Side-chain swaps in a minibinder against a Sphingomonas ASCH domain-containing protein

The binder covers a helical surface on its target, an ASCH domain-containing protein from Sphingomonas. Aliphatic side chains, a proline and a tyrosine form a nonpolar patch there, bordered by polar and charged groups. All structures and outcomes here come from computer models, and none has been checked by experiment.

Target sequence: MTEGATKALTIWQPWASLIMLGAKPYEWRRWKAPASMVGKRIVIHAGARRTTTEEIWGLIQSVIHEVNAIEEQRPVEHPTALDVYKALPFLLNIYDGGIRLPLSAGLGTVVIGEPRLAGDLGFPIDSDRPQDQNWGWPMLDVQPFADPIPMRGAQGFWKWCDASNAVENLLL

Starting binder, 64 residues: MLKLEDFAGKTSEEAVEYFRENSDLSPEEQEKIFSKVSRIRESNNGEGFSPHTAAKHMLAFAEQ

This is the structural model for those sequences.
């Protein structure tokens, strides 16, 4: 279940679930993943923040725009950095109430790959400020848990407890 | 004016035919939509891709 993972990273929905779906290949930060964490298996933890219907709809529109650009062989002006073909059915199911996003829970594990600059991956950057571009942390070897594991999150990389007692701590 | 409820109970073939007859789109735009929905289905190995899911996607693309 969490074998080999000692740390967790809290990520807001729907991004945490998109990682676990395999639809979000990079976690984007303004800094590199710490060298000690590169190559490590971590838990992806969904934060407590509830995503609004408006935020989901906006993301759906961005994803649809990107699908249309790809299929019509036009430049993608504002890439989502998602696998839009995997993301769209999931986002539509959230929007119409067909599924609910887990909150305050471990969702599964990934391995952190070597951080890459957005420009090196071919994403648009502000050419006037190349030092401000984001780093993509590859989300490799995605392994979802069978069920989300309720757990309170924390800032940064935090120590993941064995989930066998996590629900009891939250209820008690 | 198409709504997802109008596709209730339809097979995939019936949903496509209904969309052709009732969408306010050119045949060329309709075929582009069918192609995109097919690509999405293929990218997900057909898993969970019911006629209802297909209709949902057709309507999402048609609203553009």
């Amino acid at each position: 279940m969490t074998e080999g993972a000692t740390k967790a990273l809290t990520i807001w929905q729907p991004w945490a679930s998109l990682i676990m779906l395999g639809a979000k290949p990079y976690e984007w930060r303004r800094w590199k993943a710490p060298a000690s964490m590169v190559g490590k298996r971590i838990v992806i933890h969904a934060g407590a923040r509830r995503t609004t219907t408006e935020e989901i709809w906006g993301l759906i529109q961005s994803v649809i725009h990107e699908v249309n650009a790809i299929e019509e062989q036009r430049p993608v002006e504002h890439p989502t950095a998602l696998d839009v073909y995997k993301a769209l059915p999931f986002l539509l199911n959230i929007y119409d109430g067909g599924i609910r996003l887990p909150l305050s829970a471990g969702l599964g594990t990934v391995v952190i790959g070597e951080p890459r600059l957005a420009g090196d991956l071919g994403f648009p950057i502000d050419s006037d400020r190349p030092q401000d571009q984001n780093w993509g942390w590859p989300m490799l070897d995605v392994q979802p848990f069978a069920d989300p594991i309720p757990m309170r999150g924390a800032q940064g990389f935090w120590k993941w407890c064995d989930a066998s007692n996590a629900v009891e701590n939250l209820l008690l | 004016m198409l709504k997802l409820e109008d596709f209730a109970g339809k097979t995939s073939e019936e949903a496509v035919e209904y969309f052709r007859e009732n969408s306010d789109l050119s045949p060329e735009e309709q075929e582009k939509i069918f192609s995109k929905v097919s690509r999405i289905r293929e990218s997900n190995n057909g898993e969970g891709f019911s006629p209802h899911t297909a209709a949902k996607h057709m309507l999402a693309f048609a609203e553009q």

From the binder's second helix, K36 lies against target V67 and E71 and hydrogen bonds to N68, while R39 forms a salt bridge with E71 and leans on Y85. Binder I40 covers target Y85 and P89, and binder N44 hydrogen bonds to the Y85 backbone. From the third helix, K56 bonds to target N93 and D96, H57 covers target L88, P89 and L92, A60 meets target L92, and F61 rests on target I64, V67 and L88.

Swaps always refer to the binder. Each variant is built on the reference, the best design so far, and compared with it. The starting binder is the first reference.

If E42P/K56A/E63R is engineered into this binder, the target is predicted to find it a far looser partner. No reliable bound structure emerges, so explanations rest on the old contacts. Alanine cannot supply the lysine's hydrogen bond to target N93 or its salt bridge with D96, and proline may disrupt the second helix. Binder E63 only grazed target W57.

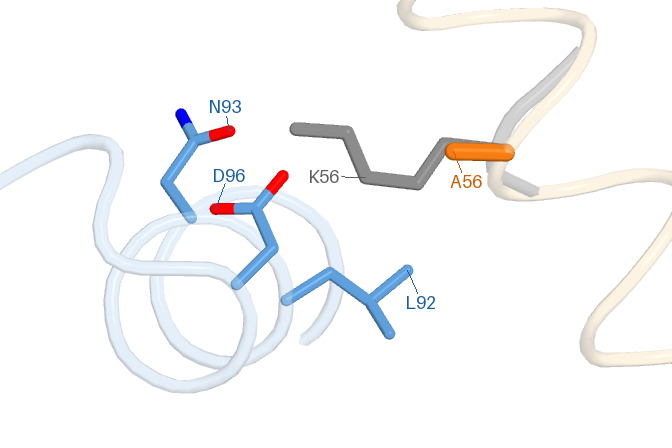
K56A, overlaid on the reference pose near target L92, N93 and D96, with the old side chain gray, the new one orange and target residues blue. Only one of the repeated predictions is pictured each time, with dashes for its possible hydrogen bonds; the description keeps to bonds found in a majority of the models.

Predicted affinity following S43M/N44Q/Q64Y falls sharply. The methionine settles on target Y85, the glutamine keeps the hydrogen bond to its backbone, and the terminal tyrosine spreads over target Q61, I64 and H65, bonding to the histidine. Yet binder I40 loses Y85. Perhaps the long methionine crowds a contact worth more than the additions.

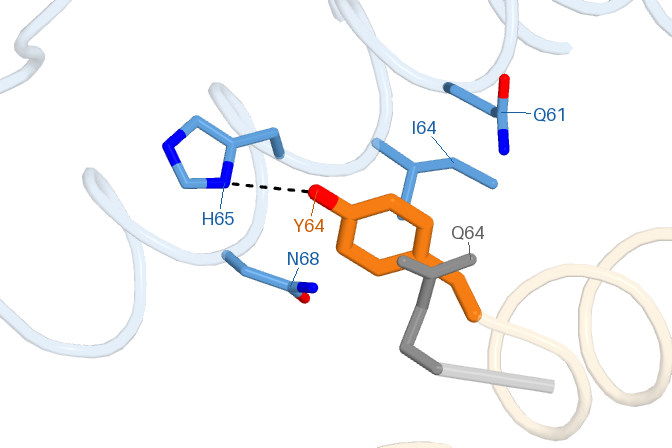
Q64Y beside target Q61, I64, H65 and N68.

The modelled effect of K56D/H57K/Q64Y on binding is strongly detrimental. The binder cannot be placed with confidence. In the old arrangement, aspartate would face the like charge of target D96, and lysine would bring a charge onto nonpolar L88, P89 and L92. Either seems costly.

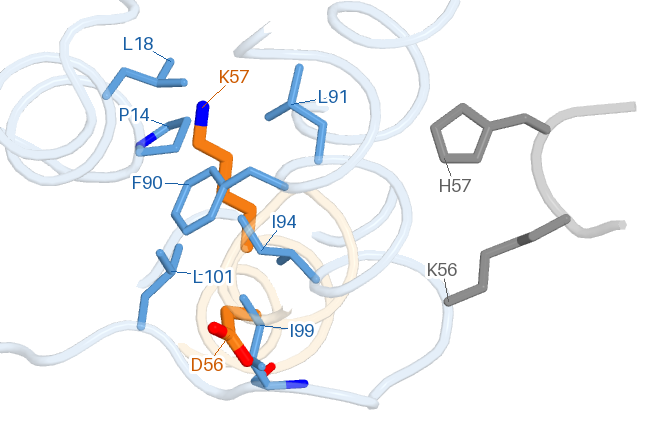
K56D/H57K overlaid on the reference pose, with target residues including F90, L91 and I94.

With R39F/S43A/F61L, the target is expected to find the binder a much looser partner. The binding geometry becomes uncertain. Phenylalanine cannot replace the arginine's salt bridge with target E71, and leucine offers less surface than the ring that covered target I64, V67 and L88. The alanine's own effect cannot be separated from these.

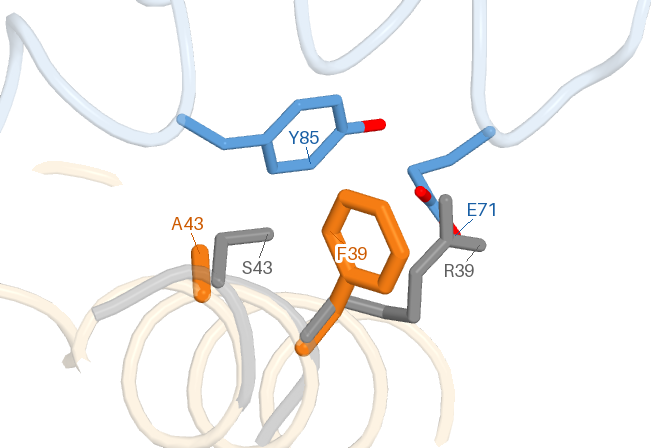
R39F/S43A overlaid on the reference pose beside target E71 and Y85.

Computed affinity after H57F/F61Y/Q64M drops steeply, and no trustworthy complex is found. Phenylalanine at binder position 57 may be too bulky against target L88, P89 and L92, while tyrosine adds a hydroxyl to a ring with nonpolar neighbors. The replaced glutamine had only faint contacts.

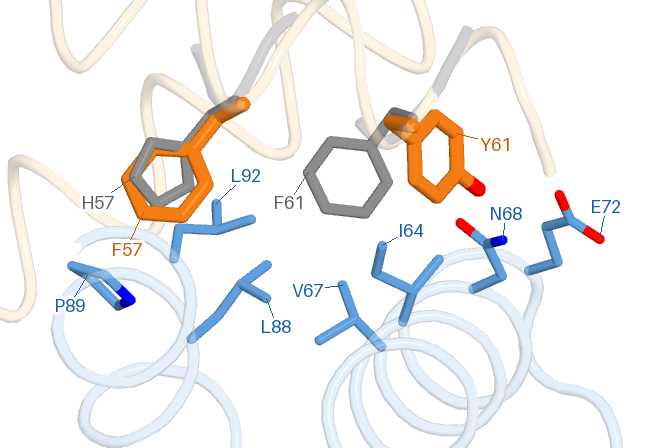
H57F/F61Y overlaid on the reference pose near target I64, V67, L88, P89 and L92.

The predicted effect of S35Y/K36H/R39N is very unfavorable. The model settles on no dependable placement. Both long, basic side chains beside target E71 become shorter and largely neutral, probably forfeiting the salt bridge and the hydrogen bond to target N68. A large ring also replaces a serine that only brushed E71.

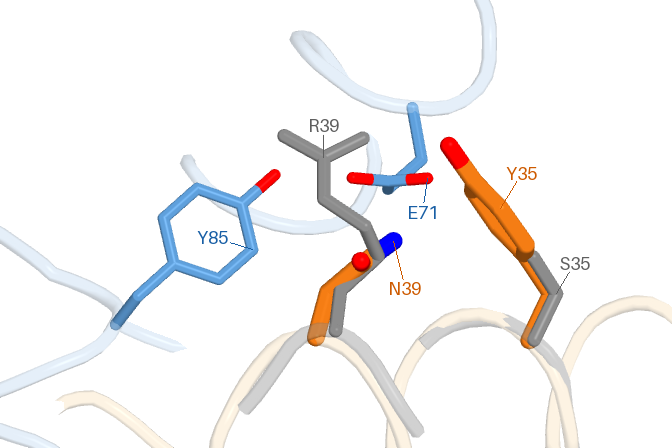
S35Y/R39N overlaid on the reference pose beside target E71 and Y85.

If S43A/N44L/H57T is introduced, the target is predicted to find the binder a tighter partner. Alanine rests on target Y85, which serine only skimmed, and leucine trades the backbone hydrogen bond for contact with target K86. Threonine makes only light contact with target L88, P89 and L92, but binder F49 and T53 now reach P89. The smaller residue may let its neighbors close in, although no swap can be credited alone. This variant becomes the reference.

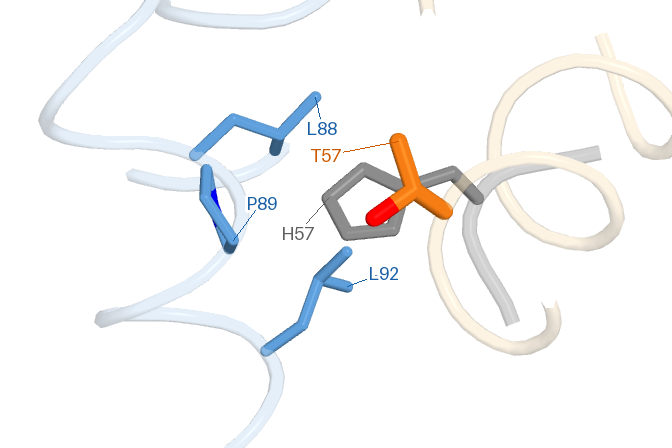
H57T facing target L88, P89 and L92.

Modelled affinity following S38A/S50D/A54V increases. None of these positions touches the target consistently, before or after, so contacts do not explain the gain. Alanine favors helices, aspartate could cap the start of the third helix, and valine might fill space within the binder, but these are conjectures. All three swaps are carried into the new reference. In it, binder T53 hydrogen bonds to target N93, K56 also touches target L92, and Q64 lies on target I64.

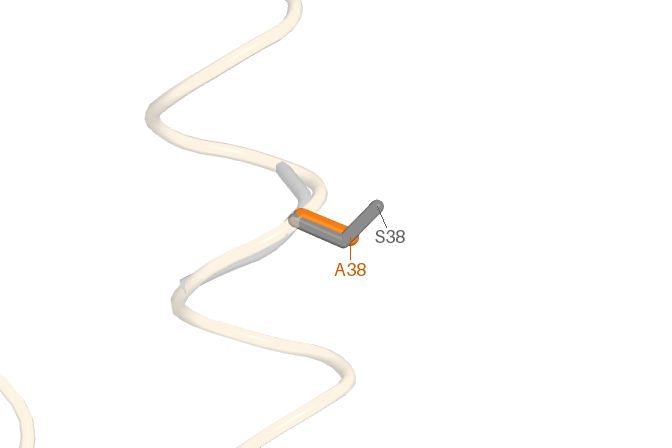
S38A, with no target residue near enough to draw.

The computed effect of T53V/A60G/F61L is severely detrimental. Valine keeps target P89 but lacks the hydroxyl that bonded to N93. Glycine gives up target L92 and only brushes I64, while leucine holds target I64 and L88 but misses V67. Each swap removes a contact, and glycine may also loosen the helix.

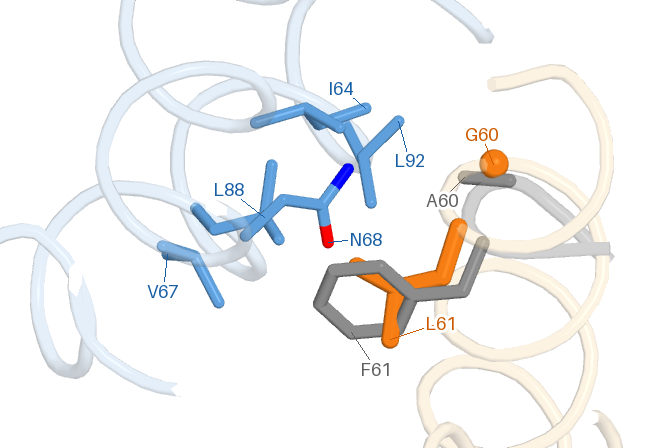
F61L/A60G near target I64, V67, N68, L88 and L92.

Given L4M/R39A/A60V, the target is expected to find the binder a looser partner. Alanine still touches target Y85, but the E71 salt bridge disappears, as does the hydrogen bond from binder K56 to target N93. Position 4 loses its marginal contact with target D96. Valine adds target I64 to L92, binder L44 gains target P89, and binder F61 gains target N68. The added contact apparently cannot repay the lost polar bonds.

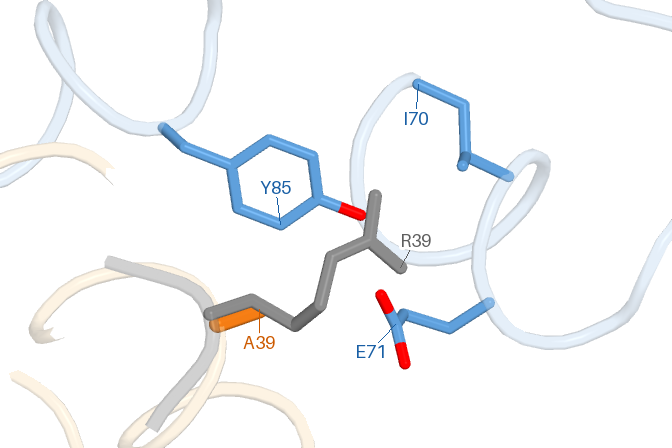
R39A beside target I70, E71 and Y85.

Affinity following K36R/K56E/Q64W is predicted to decrease greatly. Arginine preserves the lysine's contacts and adds a salt bridge with target E72, and tryptophan reaches target Q61 as well as I64. Glutamate, however, places negative charge beside target D96, and both binder positions 53 and 56 lose their hydrogen bonds to target N93. The charge reversal is the likeliest cause.

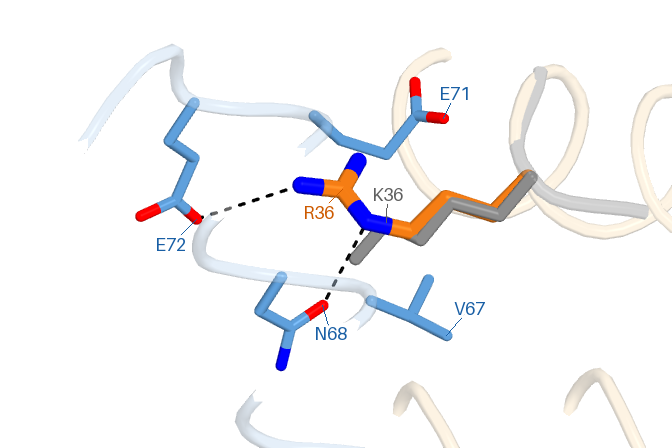
K36R among target V67, N68, E71 and E72.

The modelled effect of A43P/A60L/F61L is highly unfavorable, and the bound arrangement is left unresolved. Proline may distort the helix where alanine met target Y85. Leucine could overfill the space beside target L92, and the aromatic ring over target V67 is removed again.

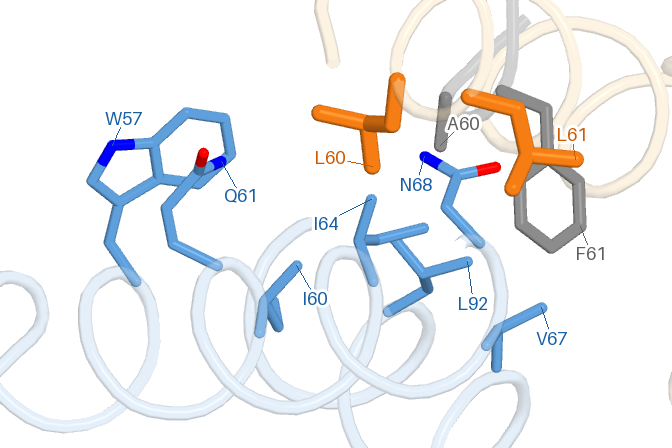
A60L/F61L near target I64, V67 and L92.

If K36R/T57R/F61L is built in, the target is predicted to find the binder a far looser partner. No credible complex results. Arginine at 36 kept its contacts in an earlier variant, so suspicion falls more on the lost phenylalanine and on the large, charged residue at 57, facing nonpolar target L88, P89 and L92.

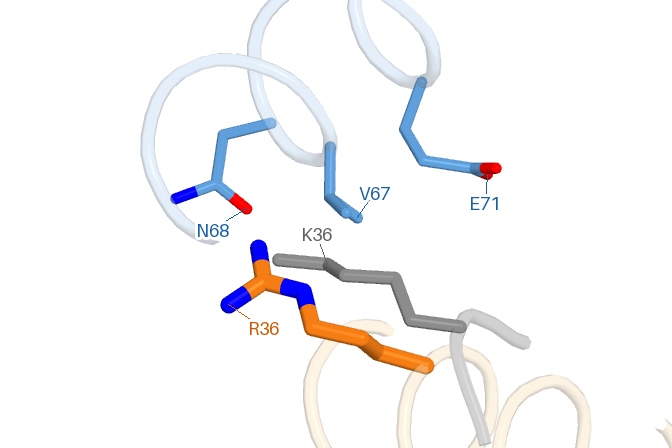
K36R overlaid on the reference pose beside target V67, N68 and E71.

Computed affinity after A43R/K56V/Q64D is much lower. Arginine keeps target Y85 and forms a salt bridge with D83, but approaches the like charge of K86. Valine retains only target L92, giving up the bonds to N93 and D96. Aspartate stays on target I64, and binder R39 lies closer against target E71. The new salt bridge seems a poor exchange for the old.

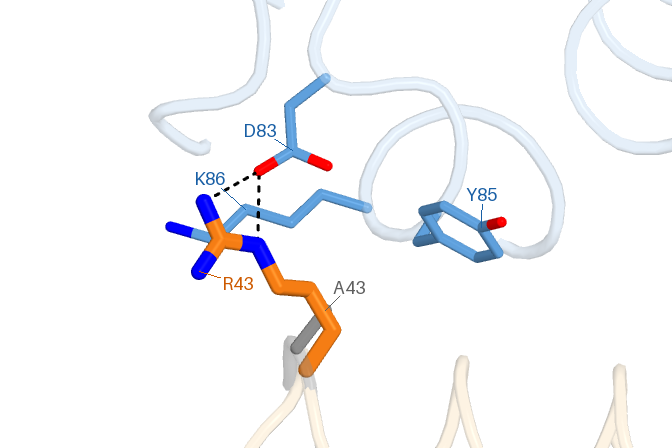
A43R with target D83, Y85 and K86.

The predicted effect of S35D/H52L/Q64K is roughly neutral. Positions 35 and 52 lose glancing contacts with target E71 and D96, respectively, and position 64 leaves target I64. Binder R39 gains closer contact with target E71. These peripheral positions appear to contribute little, and the reference stands.

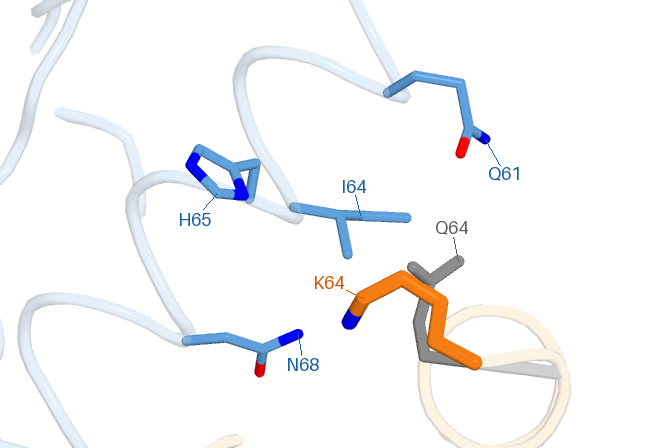
Q64K near target Q61, I64, H65 and N68.

With K36M/R39I/L44R, the target is expected to find the binder a much looser partner. Methionine keeps target E71 but loses V67 and the N68 hydrogen bond. Isoleucine keeps target Y85 without the E71 salt bridge. Arginine bonds to the backbone of target K86 and touches P89, while binder F61 gains target N68 and binder Q64 bonds to target H65. These additions seem unable to offset removing both positive charges beside E71.

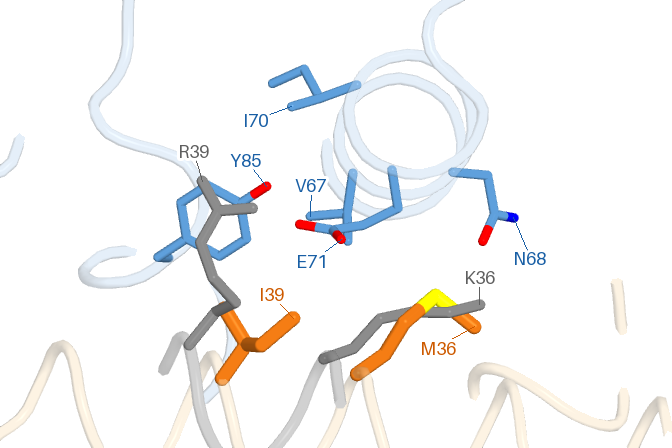
K36M/R39I facing target V67, N68, E71 and Y85.

Modelled affinity following A43L/F61L/Q64N declines steeply. Leucine at 43 still meets target Y85, and asparagine keeps target I64 while adding a backbone hydrogen bond to N68. Leucine at 61 again misses target V67. That gap is the clearest loss, though extra bulk at 43 could contribute.

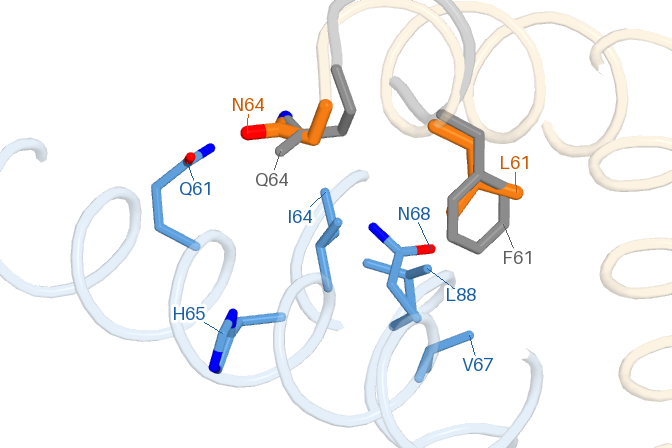
F61L/Q64N near target I64, V67, N68 and L88.

The computed effect of L4N/K56M/T57M is detrimental. Methionine at 56 lies along target L92, N93 and D96 but forms neither the hydrogen bond nor the salt bridge. Methionine at 57 contacts target P89 and L92, binder H52 now bonds to target D96, and position 4 still just grazes it. The loss is milder than in the other variants replacing K56, perhaps because methionine preserves the lysine's reach and H52 partly compensates.

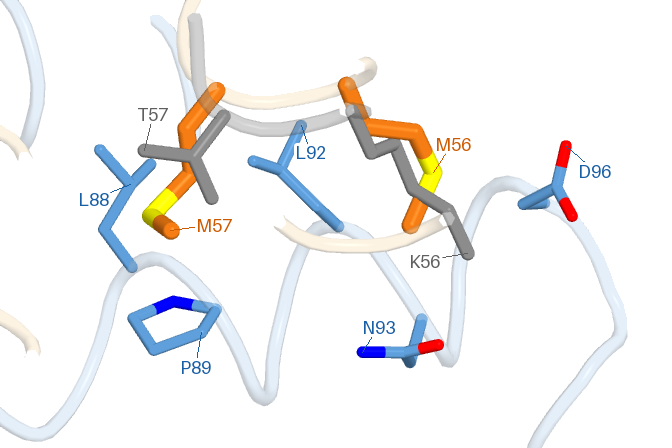
K56M/T57M along target L88, P89, L92, N93 and D96.

If F49V/F61I/Q64L is engineered in, the target is predicted to find the binder a far looser partner. Valine falls short of target P89, and isoleucine keeps only target L88, losing I64 and V67. The terminal leucine spreads over target W57, Q61 and I64, and binder K36 lies closer against target N68. Neither gain appears to make up for the missing rings.

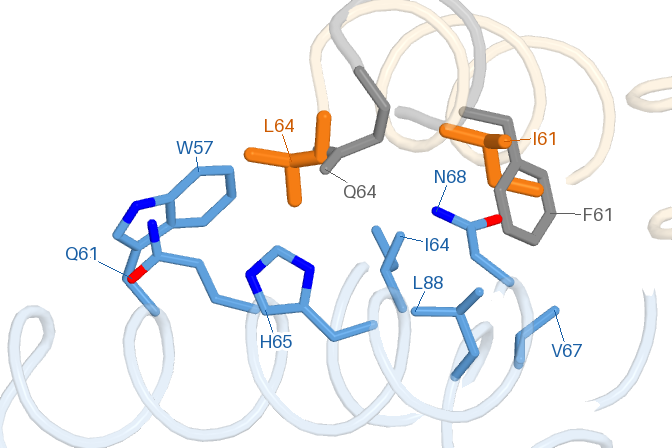
Q64L/F61I near target W57, Q61, I64, V67 and L88.

The best design overall carries S38A/S43A/N44L/S50D/A54V/H57T. Its modelled interface is confident, and it is predicted to bind far better than the starting binder.

Final sequence: MLKLEDFAGKTSEEAVEYFRENSDLSPEEQEKIFSKVARIREALNGEGFDPHTVAKTMLAFAEQ

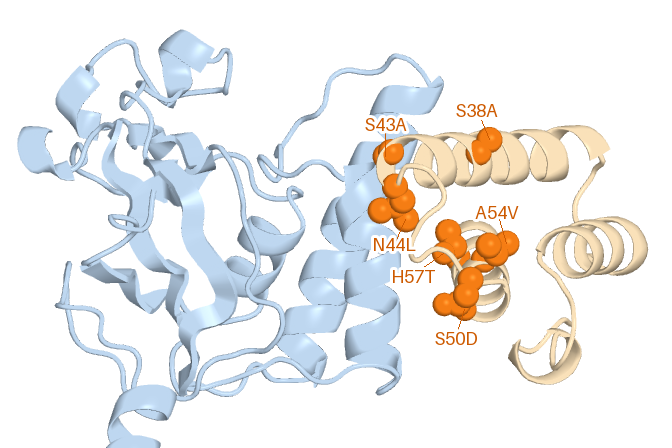
The whole final complex, with the target pale blue, the binder pale orange and side chains that differ from the start as orange spheres.

The predictions favor a close nonpolar fit flanked by positive charges, though swaps always came in groups and each position's role is inferred. At the center, they favor phenylalanine at binder position 61 over target I64, V67 and L88, since every variant replacing it fares far worse. Binder I40, F49 and T53 gather around target P89, with the threonine also bonding to N93, and L44 lies against target K86. Small side chains suit binder position 43 at target Y85, and positions 57 and 60 near target L92. On one flank, binder K36 bonds to target N68 and R39 pairs with E71. On the other, binder K56 engages target N93 and D96.

The models argue against neutralizing or reversing those charges, shrinking the phenylalanines, putting bulk or charge at binder positions 43 and 57, and placing proline or glycine in the contacting helices. Extra contacts at binder position 64 never rescue a variant with swaps at these central or charged positions. Positions away from the target also deserve attention, as one predicted gain comes entirely from them.